The surface this nanobody covers on its target, an FeS-binding protein from an Omnitrophica bacterium, combines one side of a helix with neighboring strands and a short loop. It offers hydrophobic side chains, charges of both signs and exposed strand backbone. All structures and binding outcomes here are computed predictions, not measurements.

Target sequence: MQEIKIELFIPGEFKDEPIICDMIKNFKVSMKIVEASFSTESGWAYLILSGEDDEINRVFDFLRKKGINVEVREK

Starting nanobody: QVQLVESGGGLVQAGGSLTLSCVASGRTLIALTMGWFRQAPGKEREFVAAIIWSDGSTNYADSVKGRFTISRDDAKNTVYLQMNSLKPEETAVYYCAASRILGLSTDPEKYNYWGQGTQVTVSS

Co-folded model of the target and the binder:
Amino acid sequence: MQEIKIELFIPGEFKDEPIICDMIKNFKVSMKIVEASFSTESGWAYLILSGEDDEINRVFDFLRKKGINVEVREK
Amino acid sequence: QVQLVESGGGLVQAGGSLTLSCVASGRTLIALTMGWFRQAPGKEREFVAAIIWSDGSTNYADSVKGRFTISRDDAKNTVYLQMNSLKPEETAVYYCAASRILGLSTDPEKYNYWGQGTQVTVSS
Repeated sequence: MQEIKIELFIPGEFKDEPIICDMIKNFKVSMKIVEASFSTESGWAYLILSGEDDEINRVFDFLRKKGINVEVREK
Repeated sequence: QVQLVESGGGLVQAGGSLTLSCVASGRTLIALTMGWFRQAPGKEREFVAAIIWSDGSTNYADSVKGRFTISRDDAKNTVYLQMNSLKPEETAVYYCAASRILGLSTDPEKYNYWGQGTQVTVSS
């Protein structure tokens, strides 16, 4: 069980896609939303993601395949 | 945080082959991208190859495409650089690097953790 702090940068082309919801529904992870800002032009979210290492890596694979930028915050 | 240790450097003749290894330890989950850079004396550090840990996607500098292969072994937290058909101009210190950014960046400033480097010398 690992906890990782990430920032998501979601392009506006995904405004009609349930990215955050799919992360929770389709993978065995939980999340705390620390801060988020969404508009029709872009989305940004700062999340604390928790789960087993292999599930977290599967989430990263999902986001990578959609072209969603991810950055881990140090701390 | 993340510690990176390179190995496998040495002396090789032009046209020869060499495999570099980089073992990652510590909080390796935060190392989303692994890369290899090299620096020859008097020159700036240059990108060689990168790999996304989660999906295995790769990027290569044009000068090494078709000759070098970056790969990973999840079980060992290890990234490899297989170098074939080596040229004398590829003599350099090779560095393993890791990034907290999910992407195949060629910019060394995007990499947060660095190994100590391993010397590769290609004799003519």

Numbering runs sequentially along each chain, not by an antibody scheme. Every replacement is in the binder, and each mutant is built from and compared with the best design so far.

The first mutant is L29S+I101W. In CDR1, L29 rests against target Q2, I4 and I56; in CDR3, I101 meets target E71. The pair is predicted to improve binding and is carried forward. S29 only grazes the target, while W101 keeps E71 and reaches target F9. Binder S57 gains a hydrogen bond to target R64 and binder R100 a salt bridge to E71, while binder R27 and I30 let go of target E3 and I4, respectively. The broad indole ring may outweigh the lost CDR1 packing, but neither replacement is tested alone.

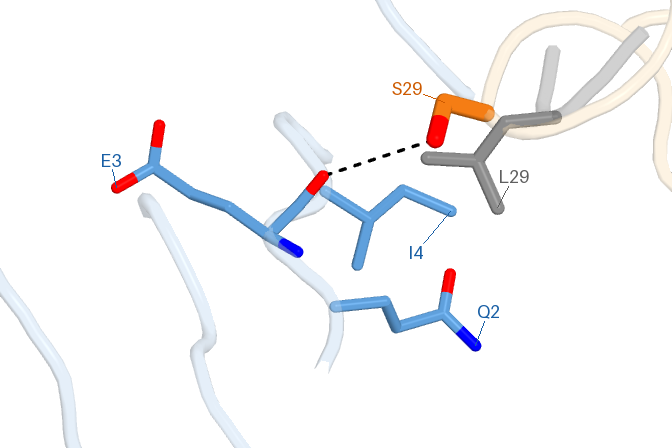
L29S near target Q2, E3 and I4, with the old binder laid onto the new pose (old side chain gray, new orange, target blue). In every panel, a dashed line is a polar contact in that particular model; the text goes by what most predictions agree on, which may be fewer bonds.

S29R+L32D changes that lightly engaged serine and a leucine lying against target F60 and V72. Predicted affinity is much lower, and the binder cannot be placed reliably. Burying a carboxylate against hydrophobic residues is a plausible cost.

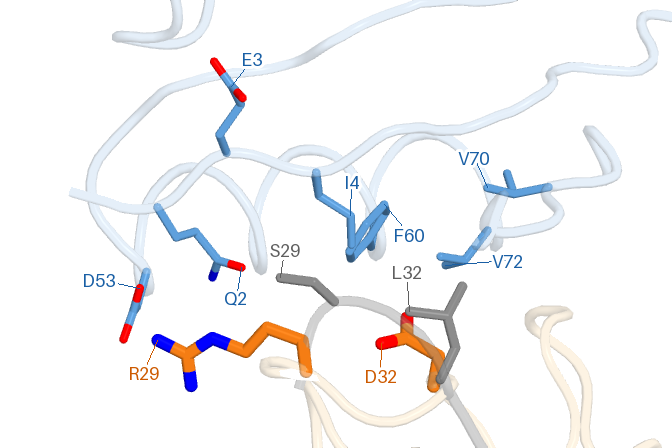
S29R+L32D laid onto the earlier pose, near target Q2, I4, F60 and V72.

S29F+K110A alters the same serine and a CDR3 lysine with no lasting target contact. This mutant is predicted to bind far worse, with no dependable pose. The ring may fit poorly, or the lysine may support the loop indirectly.

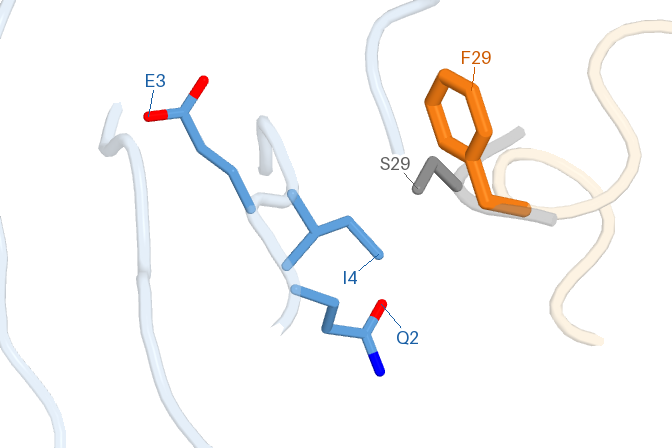
S29F laid onto the earlier pose, beside target Q2, E3 and I4.

In W53R+G103R, neither original residue, in CDR2 and CDR3 respectively, touches the target steadily. The pair is predicted to strengthen binding greatly, and both are kept. R103 forms a hydrogen bond to target N69, while R53 finds no steady partner. That bond, the added positive charge or a change in loop shape could each contribute.

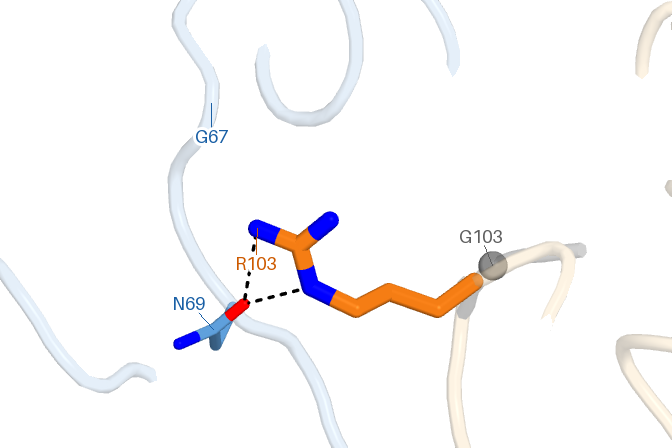
G103R with target G67 and N69.

Next comes S29A+S54N. S29 brushes target Q2 and I4, and S54 in CDR2 sits against N57 and F60 on the target helix. The result is expected to be a much weaker binder. Both new residues keep the same partners, so the contacts do not explain the drop.

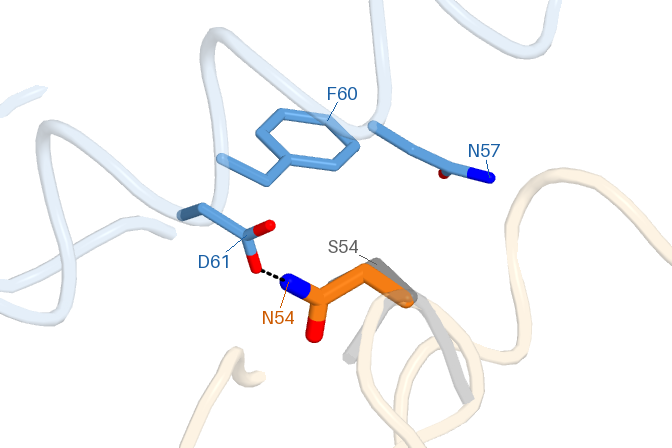
S54N with target N57, F60 and D61.

S29E+I52L varies the serine near target Q2 and I4 along with an isoleucine resting on target R64. Predicted affinity is essentially unchanged, and the mutant is not adopted. The contacts persist, suggesting that leucine can stand in for isoleucine along the arginine's aliphatic stem.

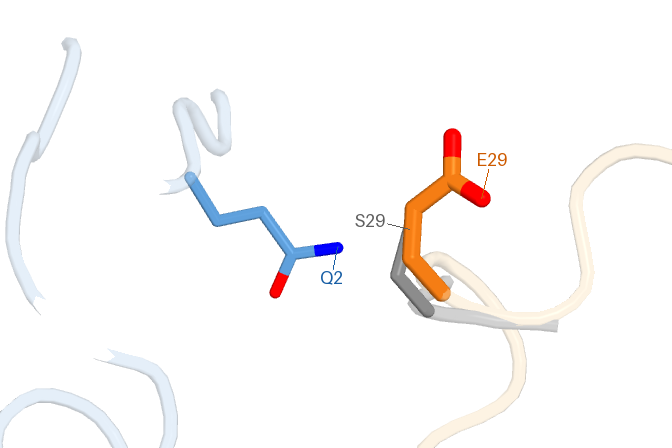
S29E beside target Q2.

S54G+R100Y changes the serine against target N57 and F60 and a CDR3 arginine. R100 forms salt bridges with target E71 and E74, lies against V72 and E74, and hydrogen-bonds to the V72 backbone. The pair is predicted to impair binding severely, leaving the pose uncertain. Tyrosine cannot supply the salt bridges, and glycine may loosen CDR2.

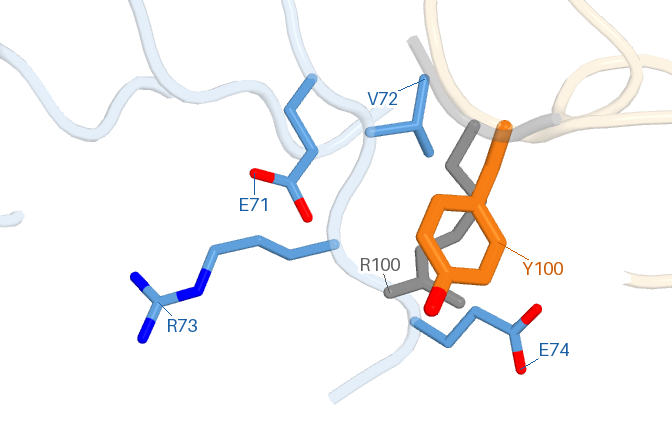
R100Y with target E71, V72, R73 and E74.

With L32Y+W101M, the contacts in question are L32 with target F60 and V72, and W101 with target F9, V70 and E71. Binding is predicted to be far worse, and no reliable arrangement emerges. Tyrosine may be too large for the leucine's place, while methionine lacks tryptophan's flat face.

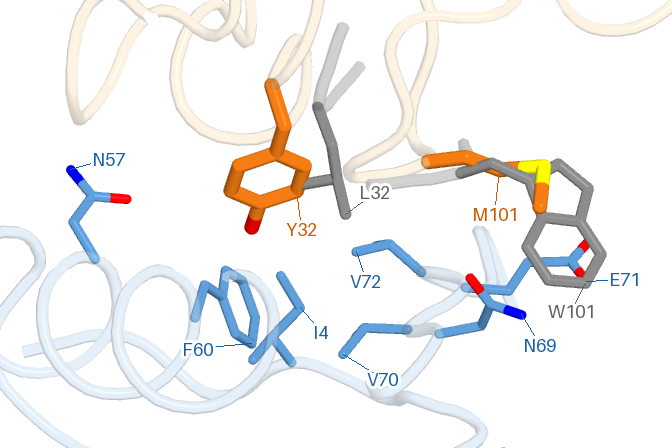
L32Y+W101M with target residues including F60, V70, E71 and V72.

D55V+R100Y replaces the arginine that bridges target E71 and E74, plus a CDR2 aspartate that pairs with target R64 but sits near the like-charged target D61. Predicted affinity falls sharply, without a trustworthy pose. Any relief of repulsion seems insufficient to offset losing salt bridges from both loops.

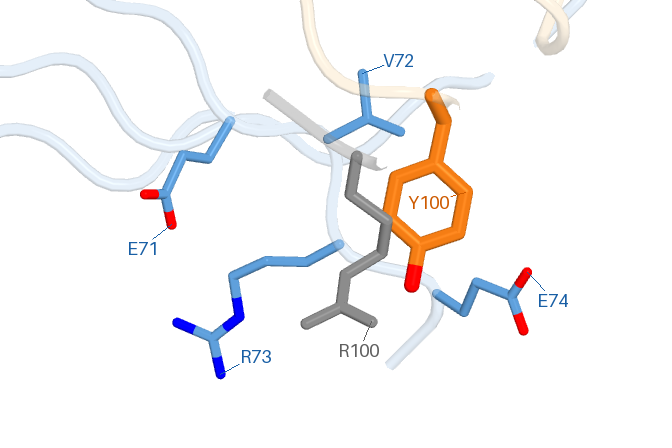
R100Y beside the target stretch from E71 to E74.

In R27W+S29V, the arginine hydrogen-bonds to the backbone of target E74, and the serine skims target Q2 and I4. This combination is predicted to weaken binding greatly. W27 lies against E74 and V29 against Q2. Nonpolar contact with these polar residues may be a poor exchange for the hydrogen bond.

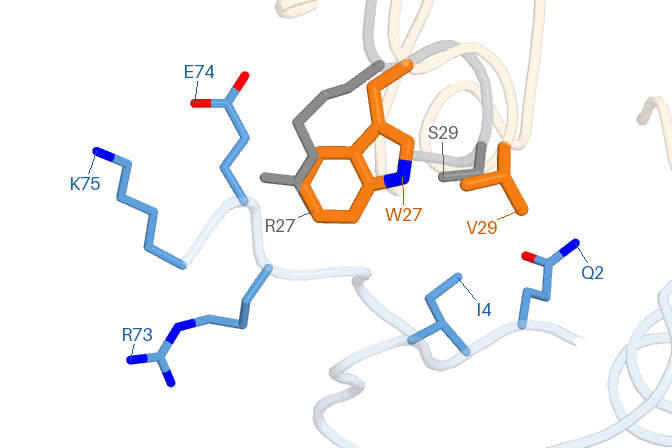
R27W+S29V with target Q2, I4, R73, E74 and K75.

L32A+W101F returns to the leucine on target F60 and V72 and the tryptophan on target F9, V70 and E71. A far weaker binder is expected, and its placement is unresolved. Both side chains shrink, which probably leaves hydrophobic surface less well covered.

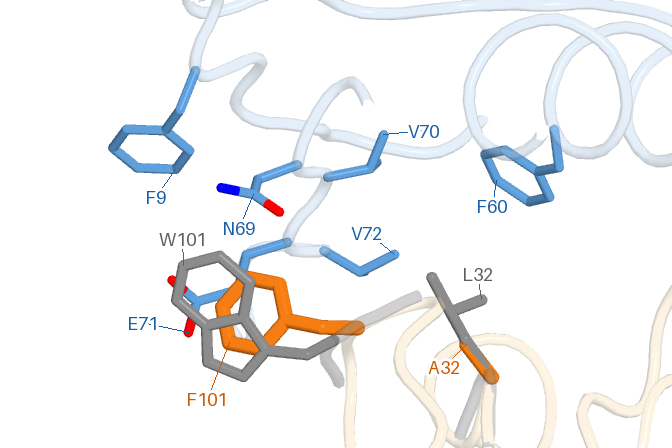
L32A+W101F laid onto the earlier pose, near target F9, F60, V70, E71 and V72.

D55V+S57R changes two partners of target R64: D55 makes a salt bridge to it and S57 a hydrogen bond. The mutant is predicted to bind much worse and has no credible pose. Removing the negative partner while placing a positive charge near R64 likely turns attraction into repulsion.

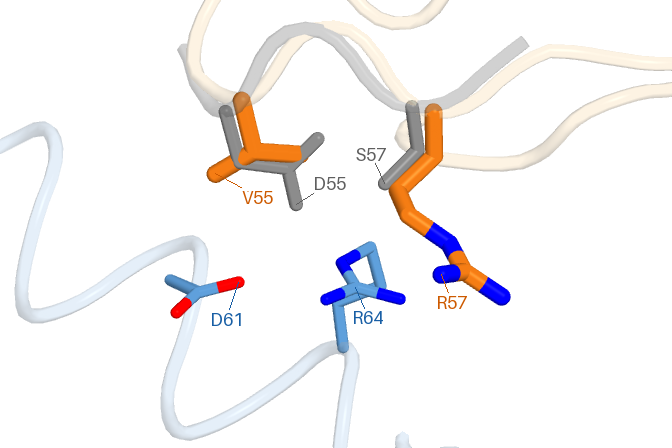
D55V+S57R with target D61 and R64.

I30D+R100G involves two residues that lie against target V72 and E74, with R100 also pairing with E71 and E74 by charge. Predicted affinity is far lower, and the new contacts cannot be trusted. The likely problem is an acid added beside target glutamates just as their positive partner disappears.

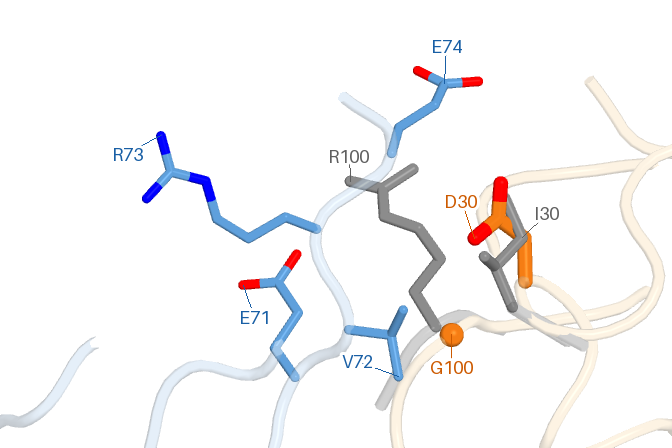
I30D+R100G laid onto the earlier pose, with target E71 through E74.

R100N+R103H exchanges that same arginine and the one hydrogen-bonded to target N69. Together they are predicted to impair binding heavily, and no clear pose results. Asparagine is neutral and histidine mostly so, so CDR3 probably loses attraction to the acidic patch.

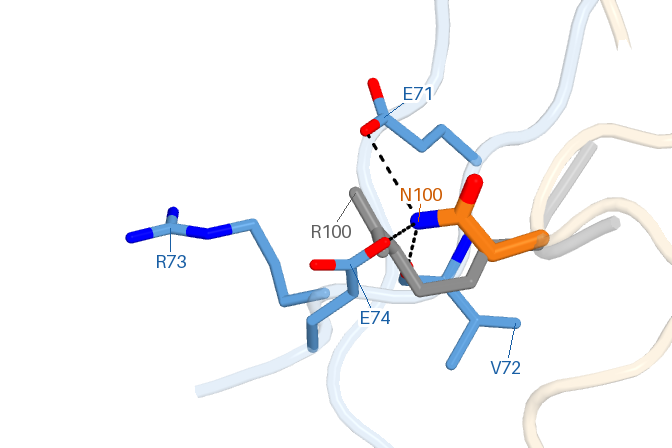
R100N with target E71, V72, R73 and E74.

S29N+L32I changes the serine grazing target Q2 and I4 and the leucine on target F60 and V72. Predicted affinity is higher, making this the best design so far. N29 hydrogen-bonds to Q2, and I32 keeps V72 but no longer reaches F60. The amide may supply a useful polar contact while isoleucine preserves aliphatic packing, though their shares cannot be separated.

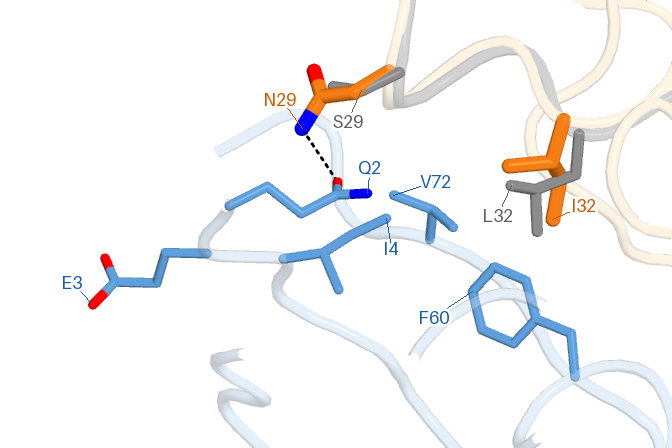
S29N+L32I with target Q2, E3, I4, F60 and V72.

R27W+N29F acts on two hydrogen-bonding residues, R27 at the backbone of target E74 and N29 at target Q2. It is expected to be a much weaker binder. W27 leans on target E74 and K75, F29 on target Q2 and I4, and binder R100 regains a salt bridge to E74 that had lapsed. These contacts apparently do not repay the lost hydrogen bonds.

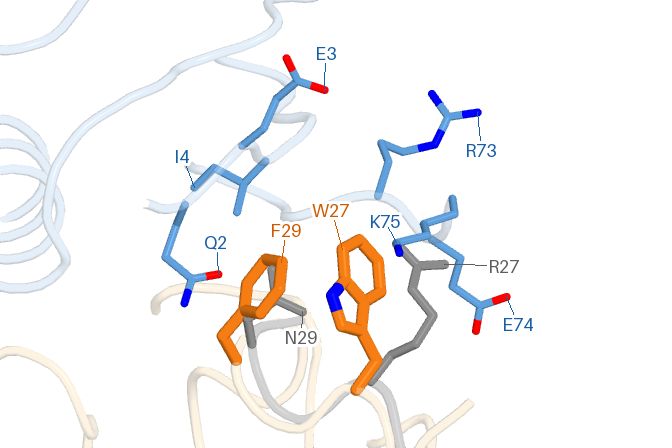
R27W+N29F with target Q2, I4, E74 and K75.

In R27E+D55N, the original residues hold the backbone of target E74 and the charge of target R64, respectively. The pair is predicted to weaken binding substantially, with no settled pose. Glutamate may be repelled by E74, and asparagine, although similar in shape to aspartate, cannot make a salt bridge.

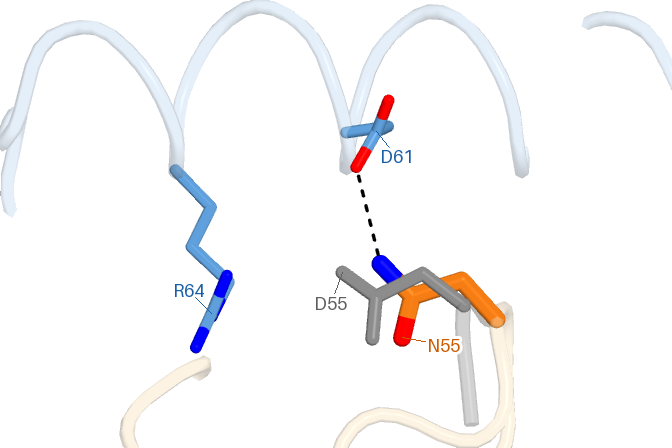
D55N with target D61 and R64.

R27K+I30Q changes the arginine at the backbone of target E74 and the isoleucine on target V72 and E74. It is predicted to bind about equally well and is not kept. K27 only brushes E74, but Q30 retains the packing and hydrogen-bonds to the backbone of target R73 and E74. Binder N29 gains contact with target I4 and binder R100 a salt bridge to E74, while binder Y113 loses its hydrogen bond to E74. Gains and losses seem to cancel.

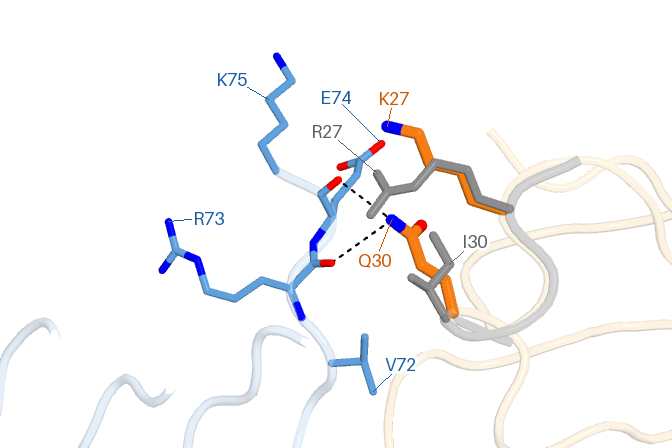
R27K+I30Q with target V72, R73, E74 and K75.

The best design overall carries L29N+L32I+W53R+I101W+G103R and is predicted to bind far better than the starting nanobody.

Final sequence: QVQLVESGGGLVQAGGSLTLSCVASGRTNIAITMGWFRQAPGKEREFVAAIIRSDGSTNYADSVKGRFTISRDDAKNTVYLQMNSLKPEETAVYYCAASRWLRLSTDPEKYNYWGQGTQVTVSS

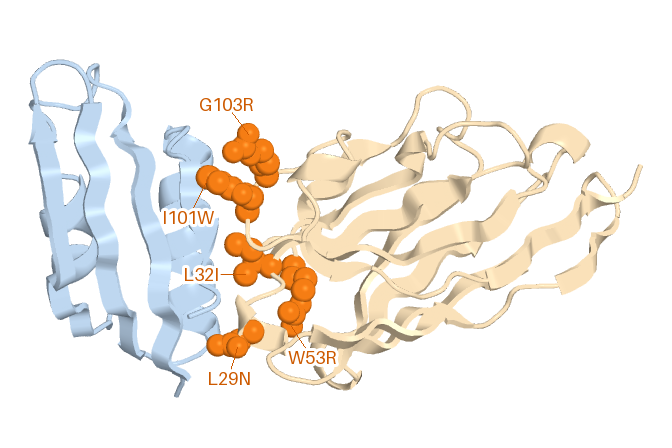
The final complex, with the target pale blue, the binder pale orange and side chains that differ from the start as orange spheres.

Because replacements come in pairs, preferences at single positions remain inferences. The predictions favor a CDR3 laid along the target strand, with binder R100 and L102 bonding backbone to backbone with target V72 and V70. Position 100 suits arginine, facing target E71 and E74, and position 101 suits tryptophan, covering target F9, V70 and E71. L102, never varied, also reaches target F60 and R64. Arginines at binder positions 53 and 103 together bring the largest predicted gain, yet neither has a steady contact in the final model.

At the helix, the predictions favor surrounding target R64 with an aliphatic residue at binder position 52, aspartate at 55 and serine at 57, while keeping serine at 54. In CDR1 they favor a positive residue at 27, a small polar one at 29, isoleucine or glutamine at 30 and a medium aliphatic side chain at 32. They argue against aromatic rings at 27 and 29, acids facing target E74, charge or large size changes at 32, and giving up the salt bridges of binder D55 or R100.